# A minibinder for the human PKMYT1 kinase domain

The target is the protein kinase domain of human membrane-associated tyrosine- and threonine-specific cdc2-inhibitory kinase (PKMYT1). The site consists mostly of helices and loops, with hydrophobic patches among acidic side chains and basic residues on nearby strands.

Target sequence: FQRLSRLGHGSYGEVFKVRSKEDGRLYAVKRSMSPFRGPKDRARKLAEVGSHEKVGQHPCCVRLEQAWEEGGILYLQTELCGPSLQQHCEAWGASLPEAQVWGYLRDTLLALAHLHSQGLVHLDVKPANIFLGPRGRCKLGDFGLLVELGTAGAGEVQEGDPRYMAPELLQGSYGTAADVFSLGLTILEVACNMELPHGGEGWQQLRQGYLPPEFTAGLSSELRSVLVMMLEPDPKLRATAEALLALPVL

Starting minibinder, 66 residues: GFRRRKPSIVIIRYEDEYGDIIYEPRDITDMTDEEIREYVIEFGKNKKNFIVLYAAKYYTLEELEK

The predicted pose of the binder on its target:
């Protein structure tokens, strides 16, 4: 590879934009911050590679090209996408036009329907993990917390970002409905230019079916209705990704 | 309570020497509008198909230089 620039960094490590010497194409390469801290840590990090393999190929899911280890560091090469939805909103600095929001909602629901049909739960749906492409399309990525239902014990599931967490996860109740809730908050955030709380009263209100009127008064009735279905506090009553995709507005 | 987001980055879009479309986010948290303008103009001088996304609008280099 020819390393071109750094796309991001944090406690996970670094992501670089690279050009492959084999095919001349651009890719993203993520590497861990430090060598594995032991066999358990290595197995946990390698689980992300396995998750990508389970997801397979889908137009609305970020594709893993290859993964390798070198010096105890895990490297993941994925397709290069445009900016994240989070970066887009940080630059936009206002409510996104609903035409854009509907497109991102539809594509991310397609990704979720694909995962959920295979018994997979993403568990970290948020604007930072949704990547924009051409013509208003997007892809869901970052499968580092993804679990397969029926094979993961409750104690083995890592918590996602608390700003987007479904309420039932606090009681250890894991299911595909959790991703729909997190997407609901993602869409609320970007459609209403609303910073989500990490905890406290606001956090509780959003999980009790409350939509702050100061922020949501400008929503179309159609988008508001979809958000209410996605943010239903009871996971058993919450709309599925498949059911949402069957709605006329989507 | 709940708060509204203000612009905290610009996203610079341009075509590189290989014809690929490049997106580069840049942190502007501590910059004035004039500092932002000067920064993106300098960045865009030798770039093809240069566009900047900031504050709910896309800017060409020509628009920034006026």
């Amino acid at each position: 590879f020819q390393r071109l620039s750094r796309l991001g960094h944090g406690s996970y490590g670094e992501v670089f934009k690279v050009r492959s010497k084999e095919d001349g194409r651009l890719y993203a390469v993520k590497r861990s911050m430090s060598p594995f801290r032991g066999p358990k840590d290595r197995a946990r990090k390698l689980a992300e590679v396995g998750s990508h393999e389970k997801v397979g190929q889908h137009p609305c899911c970020v594709r893993l090209e290859q993964a390798w280890e070198e010096g105890g560091i895990l490297y993941l090469q994925t397709e290069l996408c445009g900016p994240s939805l989070q970066q887009h909103c940080e630059a936009w600095g206002a409510s996104l036009p609903e035409a854009q929001v509907w497109g991102y909602l539809r594509d991310t629901l397609l990704a979720l329907a694909h995962l959920h049909s295979q018994g997979l739960v993403h568990l970290d749906v948020k604007p930072a993990n949704i990547f924009l492409g051409p013509r208003g399309r997007c892809k869901l990525g970052d499968f580092g917390l993804l679990v397969e239902l029926g094979t993961a014990g409750a104690g083995e599931v890592q918590e996602g970002d608390p700003r987007y967490m479904a309420p039932e996860l606090l009681q250890g109740s894991y299911g595909t409905a959790a991703d729909v809730f997190s997407l609901g908050l993602t869409i609320l955030e970007v459609a209403c230019n609303m910073e989500l709380p990490h905890g406290g009263e606001g956090w509780q209100q959003l999980r009790q079916g409350y939509l702050p009127p100061e922020f949501t008064a400008g929503l179309s009735s159609e988008l508001r209705s979809v958000l209410v279905m996605m943010l239903e506090p009871d996971p058993k009553l919450r709309a599925t990704a498949e059911a949402l995709l069957a709605l006329p507005v989507l | 309570g709940f708060r509204r987001r203000k612009p905290s980055i610009v996203i610079i879009r341009y075509e590189d020497e290989y014809g690929d479309i490049i997106y580069e986010p840049r942190d502007i948290t501590d910059m004035t509008d004039e500092e932002i303008r000067e920064y993106v103009i300098e960045f865009g001088k030798n770039k093809k198909n240069f566009i900047v996304l900031y504050a709910a609008k896309y800017y060409t280099l020509e628009e920034l230089e006026k």

All structures and binding outcomes here are computed, not measured. Each trial mutates the current lead, the best binder design up to that point.

## The N-terminal loop

Problem: Trial 1 changes F to M at position 2. This loop phenylalanine nestles among target M194, P197, G202, L206, P212 and F215. In what direction, if any, is binding predicted to move?

Solution: Downward, in the prediction, so F2 stays. Methionine reaches the same patch except for target G202, while binder R3 and I22 gain packing against target E195 and K17, respectively. A flexible chain probably fills this hydrophobic pocket less well than a rigid ring.

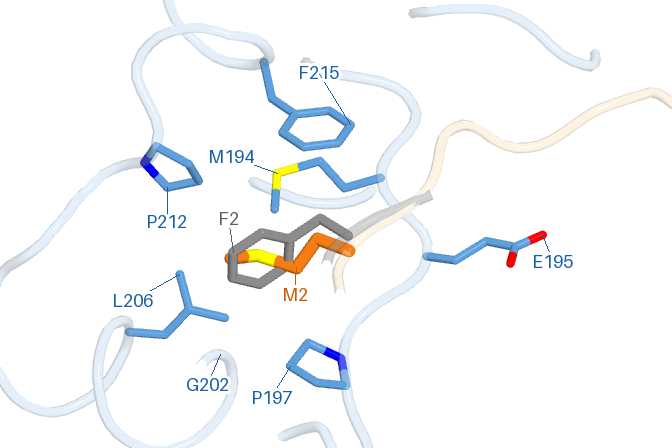
F to M at position 2, with the old side chain gray, the new one orange, and target residues including M194, P197, L206 and F215 blue. Only one of the repeated predictions is pictured each time, with dashes for its possible hydrogen bonds; the description keeps to bonds found in a majority of the models.

Problem: Trial 2 changes R to S at position 3, where the arginine makes a salt bridge and a backbone hydrogen bond with target E195. How would you characterise the predicted effect on binding?

Solution: Neutral: predicted binding is about the same, and R3 stays. Serine preserves the backbone bond and replaces the salt bridge with a hydrogen bond to E195, suggesting that the charge is dispensable.

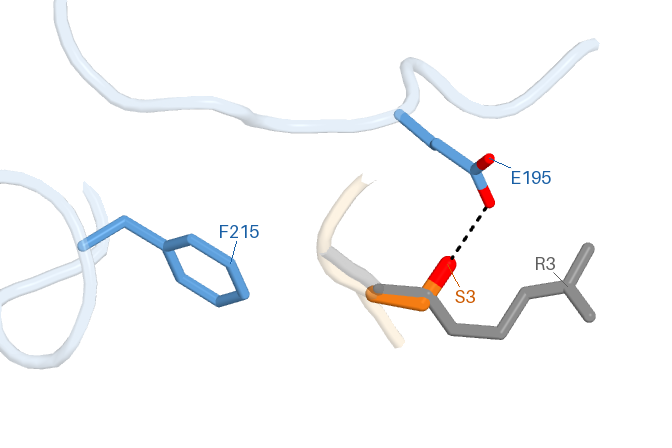
R to S at position 3, beside target E195 and F215.

Problem: Trial 3 changes R to D at position 4. The arginine hydrogen-bonds to the backbone of target E214 and lies against F215. Is the expected effect on affinity positive, negative, or null?

Solution: The expected effect is strongly negative, so R4 stays. Aspartate finds no lasting contact, and the loop rearranges: binder F2 loses target M194, P197 and G202, while binder G1 bonds to target E195 and binder R3 pairs with target E189. A short, negative side chain probably cannot replace arginine's reach and hydrogen-bond donors on this acidic surface.

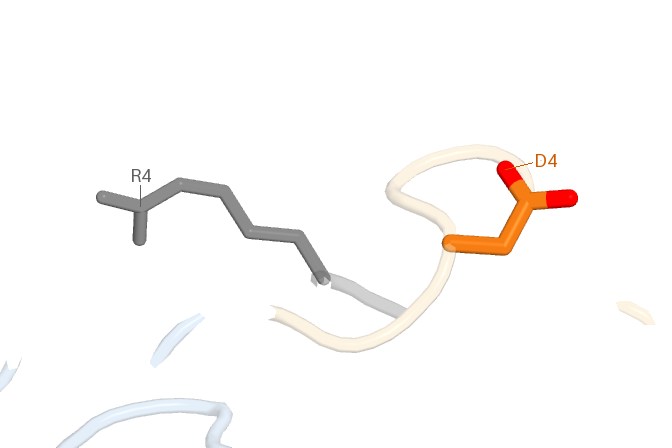
R to D at position 4, with the earlier binder overlaid on the variant's pose.

Problem: Trial 4 changes P to V at position 7, where the loop proline rests on target G93. Is the variant predicted to be the better binder?

Solution: Yes, predicted better, and it becomes the current lead. Valine only grazes target E90, A91, W92 and G93, so the contacts do not explain the gain. Removing proline's backbone constraint may help the loop settle.

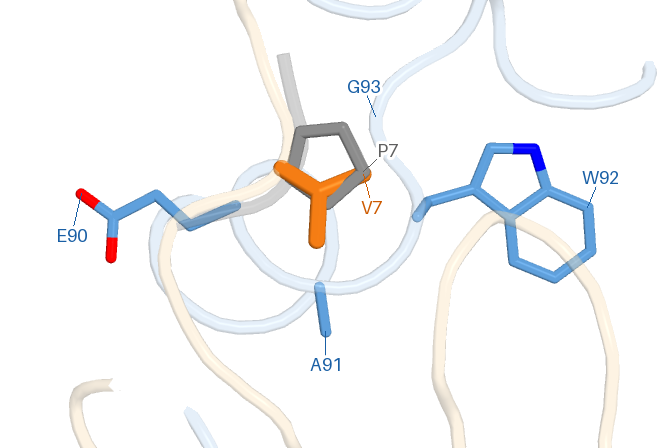
P to V at position 7, near target E90, A91, W92 and G93.

## The binder's body and its N-terminal loop

Problem: Trial 5 changes K to R at position 47, in a loop, and V to A at position 52, in strand 3. Neither original residue steadily touches the target. Which way, if any, does predicted binding move?

Solution: Predicted binding stays put, and neither mutation is kept. The new residues also lack steady target contacts, which probably explains the tolerance. A salt bridge between binder E24 and target K17 disappears without evident cost.

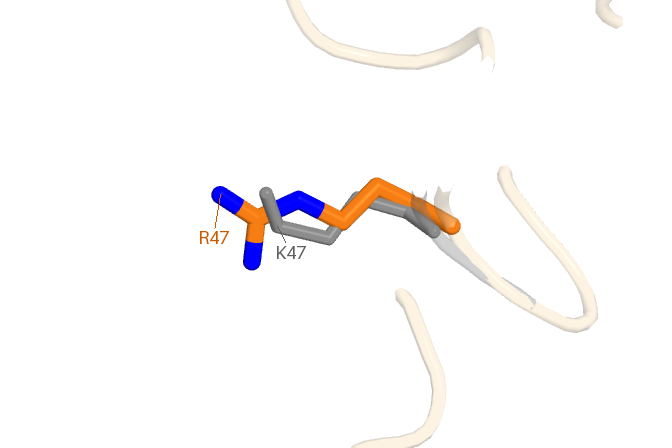
K to R at position 47, with no target residue near enough to draw.

Problem: Trial 6 changes R to N at position 5. This loop arginine lies against target C89 and E90, forms a salt bridge with E189, and bonds through its backbone to N193. How would you characterise the modelled effect?

Solution: Unfavourable: modelled binding suffers, so R5 stays. Asparagine keeps the bonds to target N193, bonds to the M194 backbone and touches E195, but gives up C89, E90 and E189. New contacts from binder F2, R4 and V7 do not compensate, suggesting that arginine's length and charge matter here.

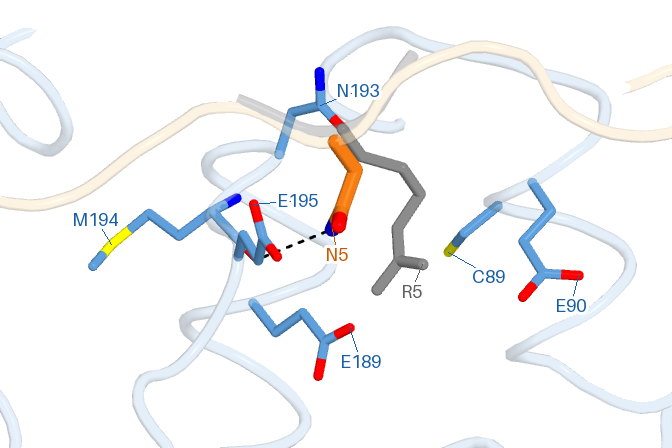
R to N at position 5, among target C89, E90, E189, N193, M194 and E195.

Problem: Trial 7 changes R to H at position 3. In the current lead, this arginine makes only a backbone hydrogen bond with target E195. Is the predicted effect on affinity positive, negative, or null?

Solution: Essentially null in the prediction, and R3 stays. Histidine keeps that bond, as serine does, so this position appears to work mainly through its backbone.

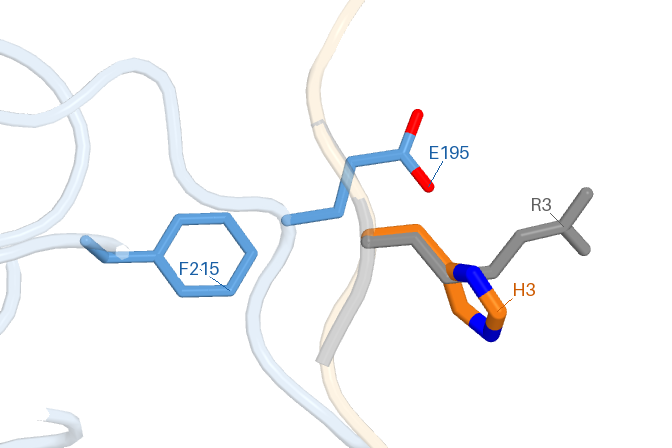
R to H at position 3, beside target E195 and F215.

## The strands facing target P83 to W92

Problem: Trial 8 changes L to Q at position 53, in strand 3, and Y to R at position 58, in strand 4. The leucine contacts target A91 and W92, and the tyrosine also leans on W92. Is this variant predicted to bind better?

Solution: No, predicted far worse, and both mutations are dropped. Binder Q53 merely brushes target A91 and W92, and binder R58 has no stable partner. Binder A56 loses its backbone bond to target W92, binder D16 switches from target R19 to K17, and binder E24 loses its salt bridge, although binder R5 gains contacts. Disrupted packing around W92 is a plausible cause, but neither mutation can be blamed alone.

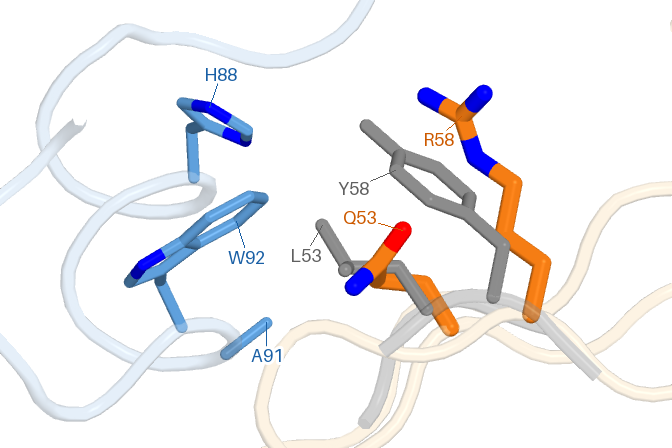
L to Q at position 53 and Y to R at position 58, with target H88, A91 and W92.

Problem: Trial 9 changes L to T at position 53, again replacing the leucine against target A91 and W92. In what direction, if any, is binding expected to move?

Solution: Expected binding moves slightly upward, and T53 joins the current lead. Threonine retains both contacts, and binder V7 now rests on target A91. Its branched shape, well suited to strands, may explain the small gain.

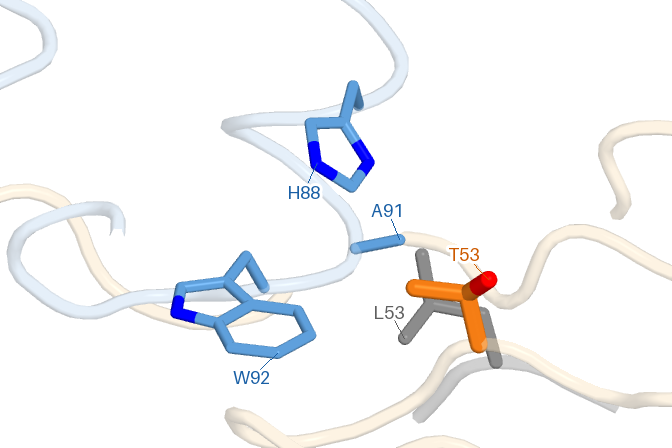
L to T at position 53, with target H88, A91 and W92.

Problem: Trial 10 changes P to Y at position 25, in strand 2, where proline touches target Q87. How would you characterise the predicted effect?

Solution: Neutral: predicted binding hardly changes, and P25 stays. Tyrosine reaches target P83 as well as Q87, but the extra packing apparently adds little.

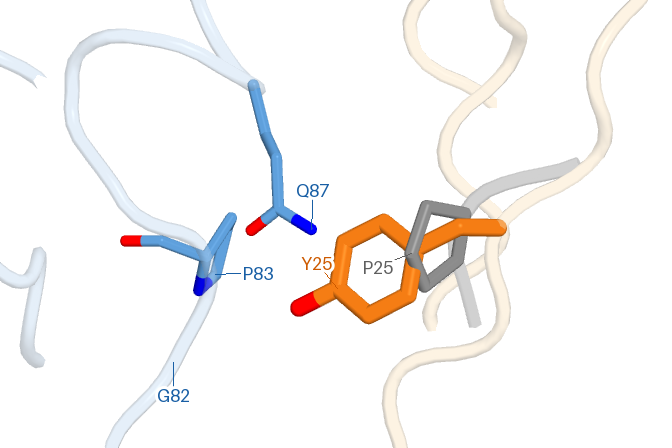
P to Y at position 25, near target G82, P83 and Q87.

Problem: Trial 11 changes I to L at position 9, in strand 1, where isoleucine sits against target Q87, E90 and A91. Is the computed effect on affinity positive, negative, or null?

Solution: The computed effect is about null, so I9 stays. Leucine covers the same residues and adds a backbone bond to target E90, while binder V7 loses target A91. These similarly sized hydrophobic side chains seem interchangeable here.

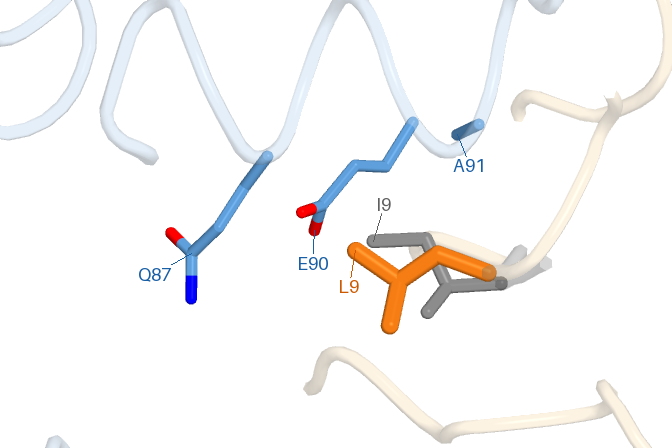
I to L at position 9, with target Q87, E90 and A91.

## The pocket around target F215

Problem: Trial 12 changes F to H at position 2 and V to L at position 7. The phenylalanine occupies the target's hydrophobic pocket, and the valine touches target A91. Is the variant predicted to be the better binder?

Solution: No, predicted much worse, and neither mutation is kept. Histidine makes no sustained contact, and leucine only skims target E90, A91 and G93. Binder R3 and R4 lose their holds too, though binder I11 gains target H88. The more polar ring may fail to anchor the loop, but the leucine could also contribute.

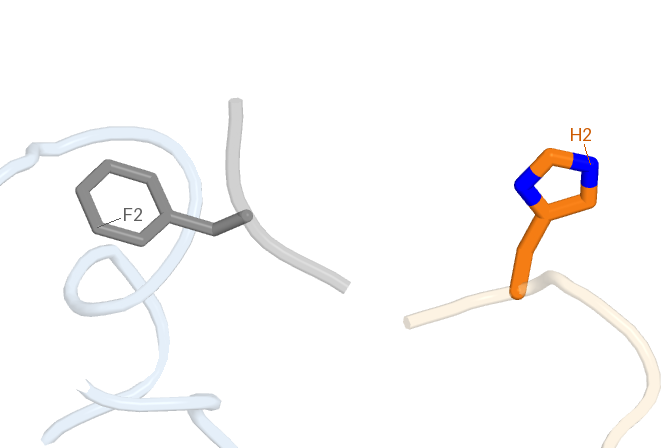
F to H at position 2, with the earlier binder overlaid on the variant's pose.

Problem: Trial 13 changes F to G at position 2, replacing the ring that contacts target M194, P197, G202, L206, P212 and F215. Which way, if any, does predicted binding move?

Solution: Predicted binding moves sharply downward, and F2 stays. The variant cannot be placed reliably on the target, so its contacts are unknown. Glycine presumably leaves the pocket empty and the loop more mobile.

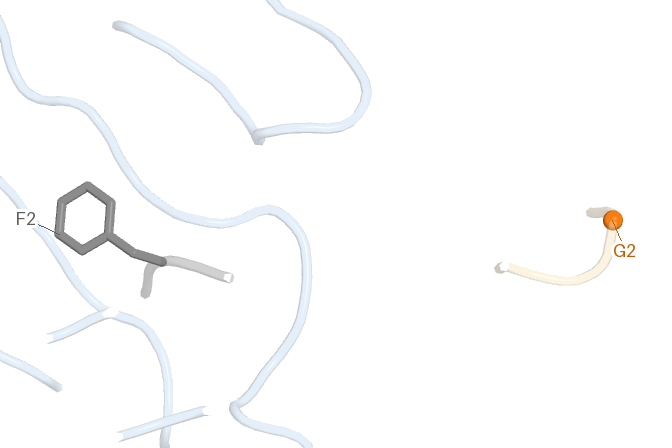
F to G at position 2, with the earlier binder superimposed on the variant's pose.

## Around target Q87 and H88

Problem: Trial 14 changes I to L at position 12, in strand 1, and P to E at position 25. The isoleucine has no steady target contact, while the proline touches target Q87. How would you characterise the modelled effect?

Solution: Favourable: modelled binding improves, and both mutations enter the current lead. Binder L12 remains off the interface. Binder E25 keeps the packing against target Q87 and adds a hydrogen bond to it, despite the like charge of target E90 nearby. That bond may help where tyrosine's extra packing does not, but neither mutation is tested alone.

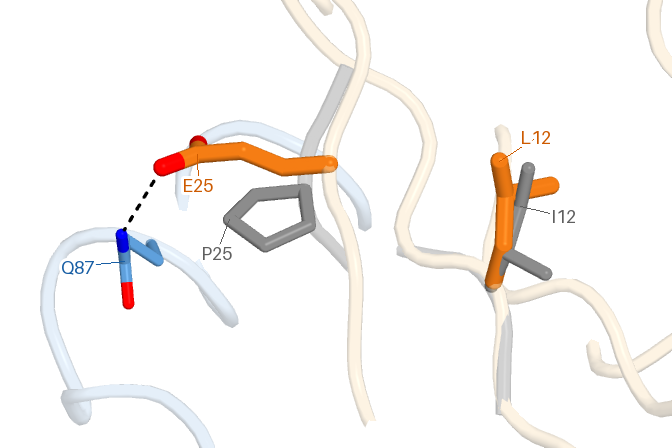
P to E at position 25 and I to L at position 12, with target Q87.

Problem: Trial 15 changes F to L at position 50 and Y to E at position 58. The loop phenylalanine has no lasting target contact, while the tyrosine lies against target H88 and W92. Is the predicted effect on affinity positive, negative, or null?

Solution: The predicted effect is roughly null, and the current lead stands. Neither new residue holds the target, while binder I9 gains a backbone bond to target E90. The tyrosine's packing seems dispensable in this setting.

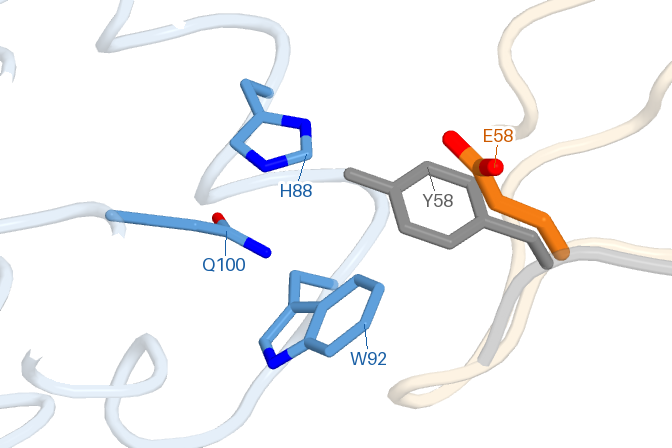
Y to E at position 58, with target H88, W92 and Q100.

## The whole interface

The best design carries P to V at position 7, I to L at position 12, P to E at position 25 and L to T at position 53. It is predicted to bind far better than the starting design, with a confidently modelled interface.

Final sequence: GFRRRKVSIVILRYEDEYGDIIYEERDITDMTDEEIREYVIEFGKNKKNFIVTYAAKYYTLEELEK

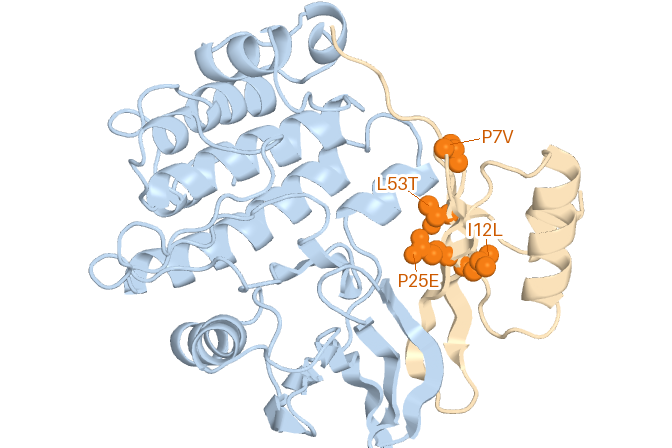
The final complex, with the target pale blue, the binder pale orange and the mutated side chains as orange spheres.

The predictions favour an N-terminal loop anchored by phenylalanine at position 2 in the hydrophobic pocket, with arginines at position 4, by target E214 and F215, and position 5, by target E189. Position 3 accepts serine or histidine, and valine is preferred to proline at position 7.

Along the strands, they favour isoleucine or leucine at position 9 and, slightly, threonine at position 53 against target A91 and W92. Glutamate at position 25, bonded to target Q87, is supported together with leucine at position 12. They argue against methionine or glycine at position 2, aspartate at position 4 and asparagine at position 5, and against pairing binder H2 with L7 or Q53 with R58.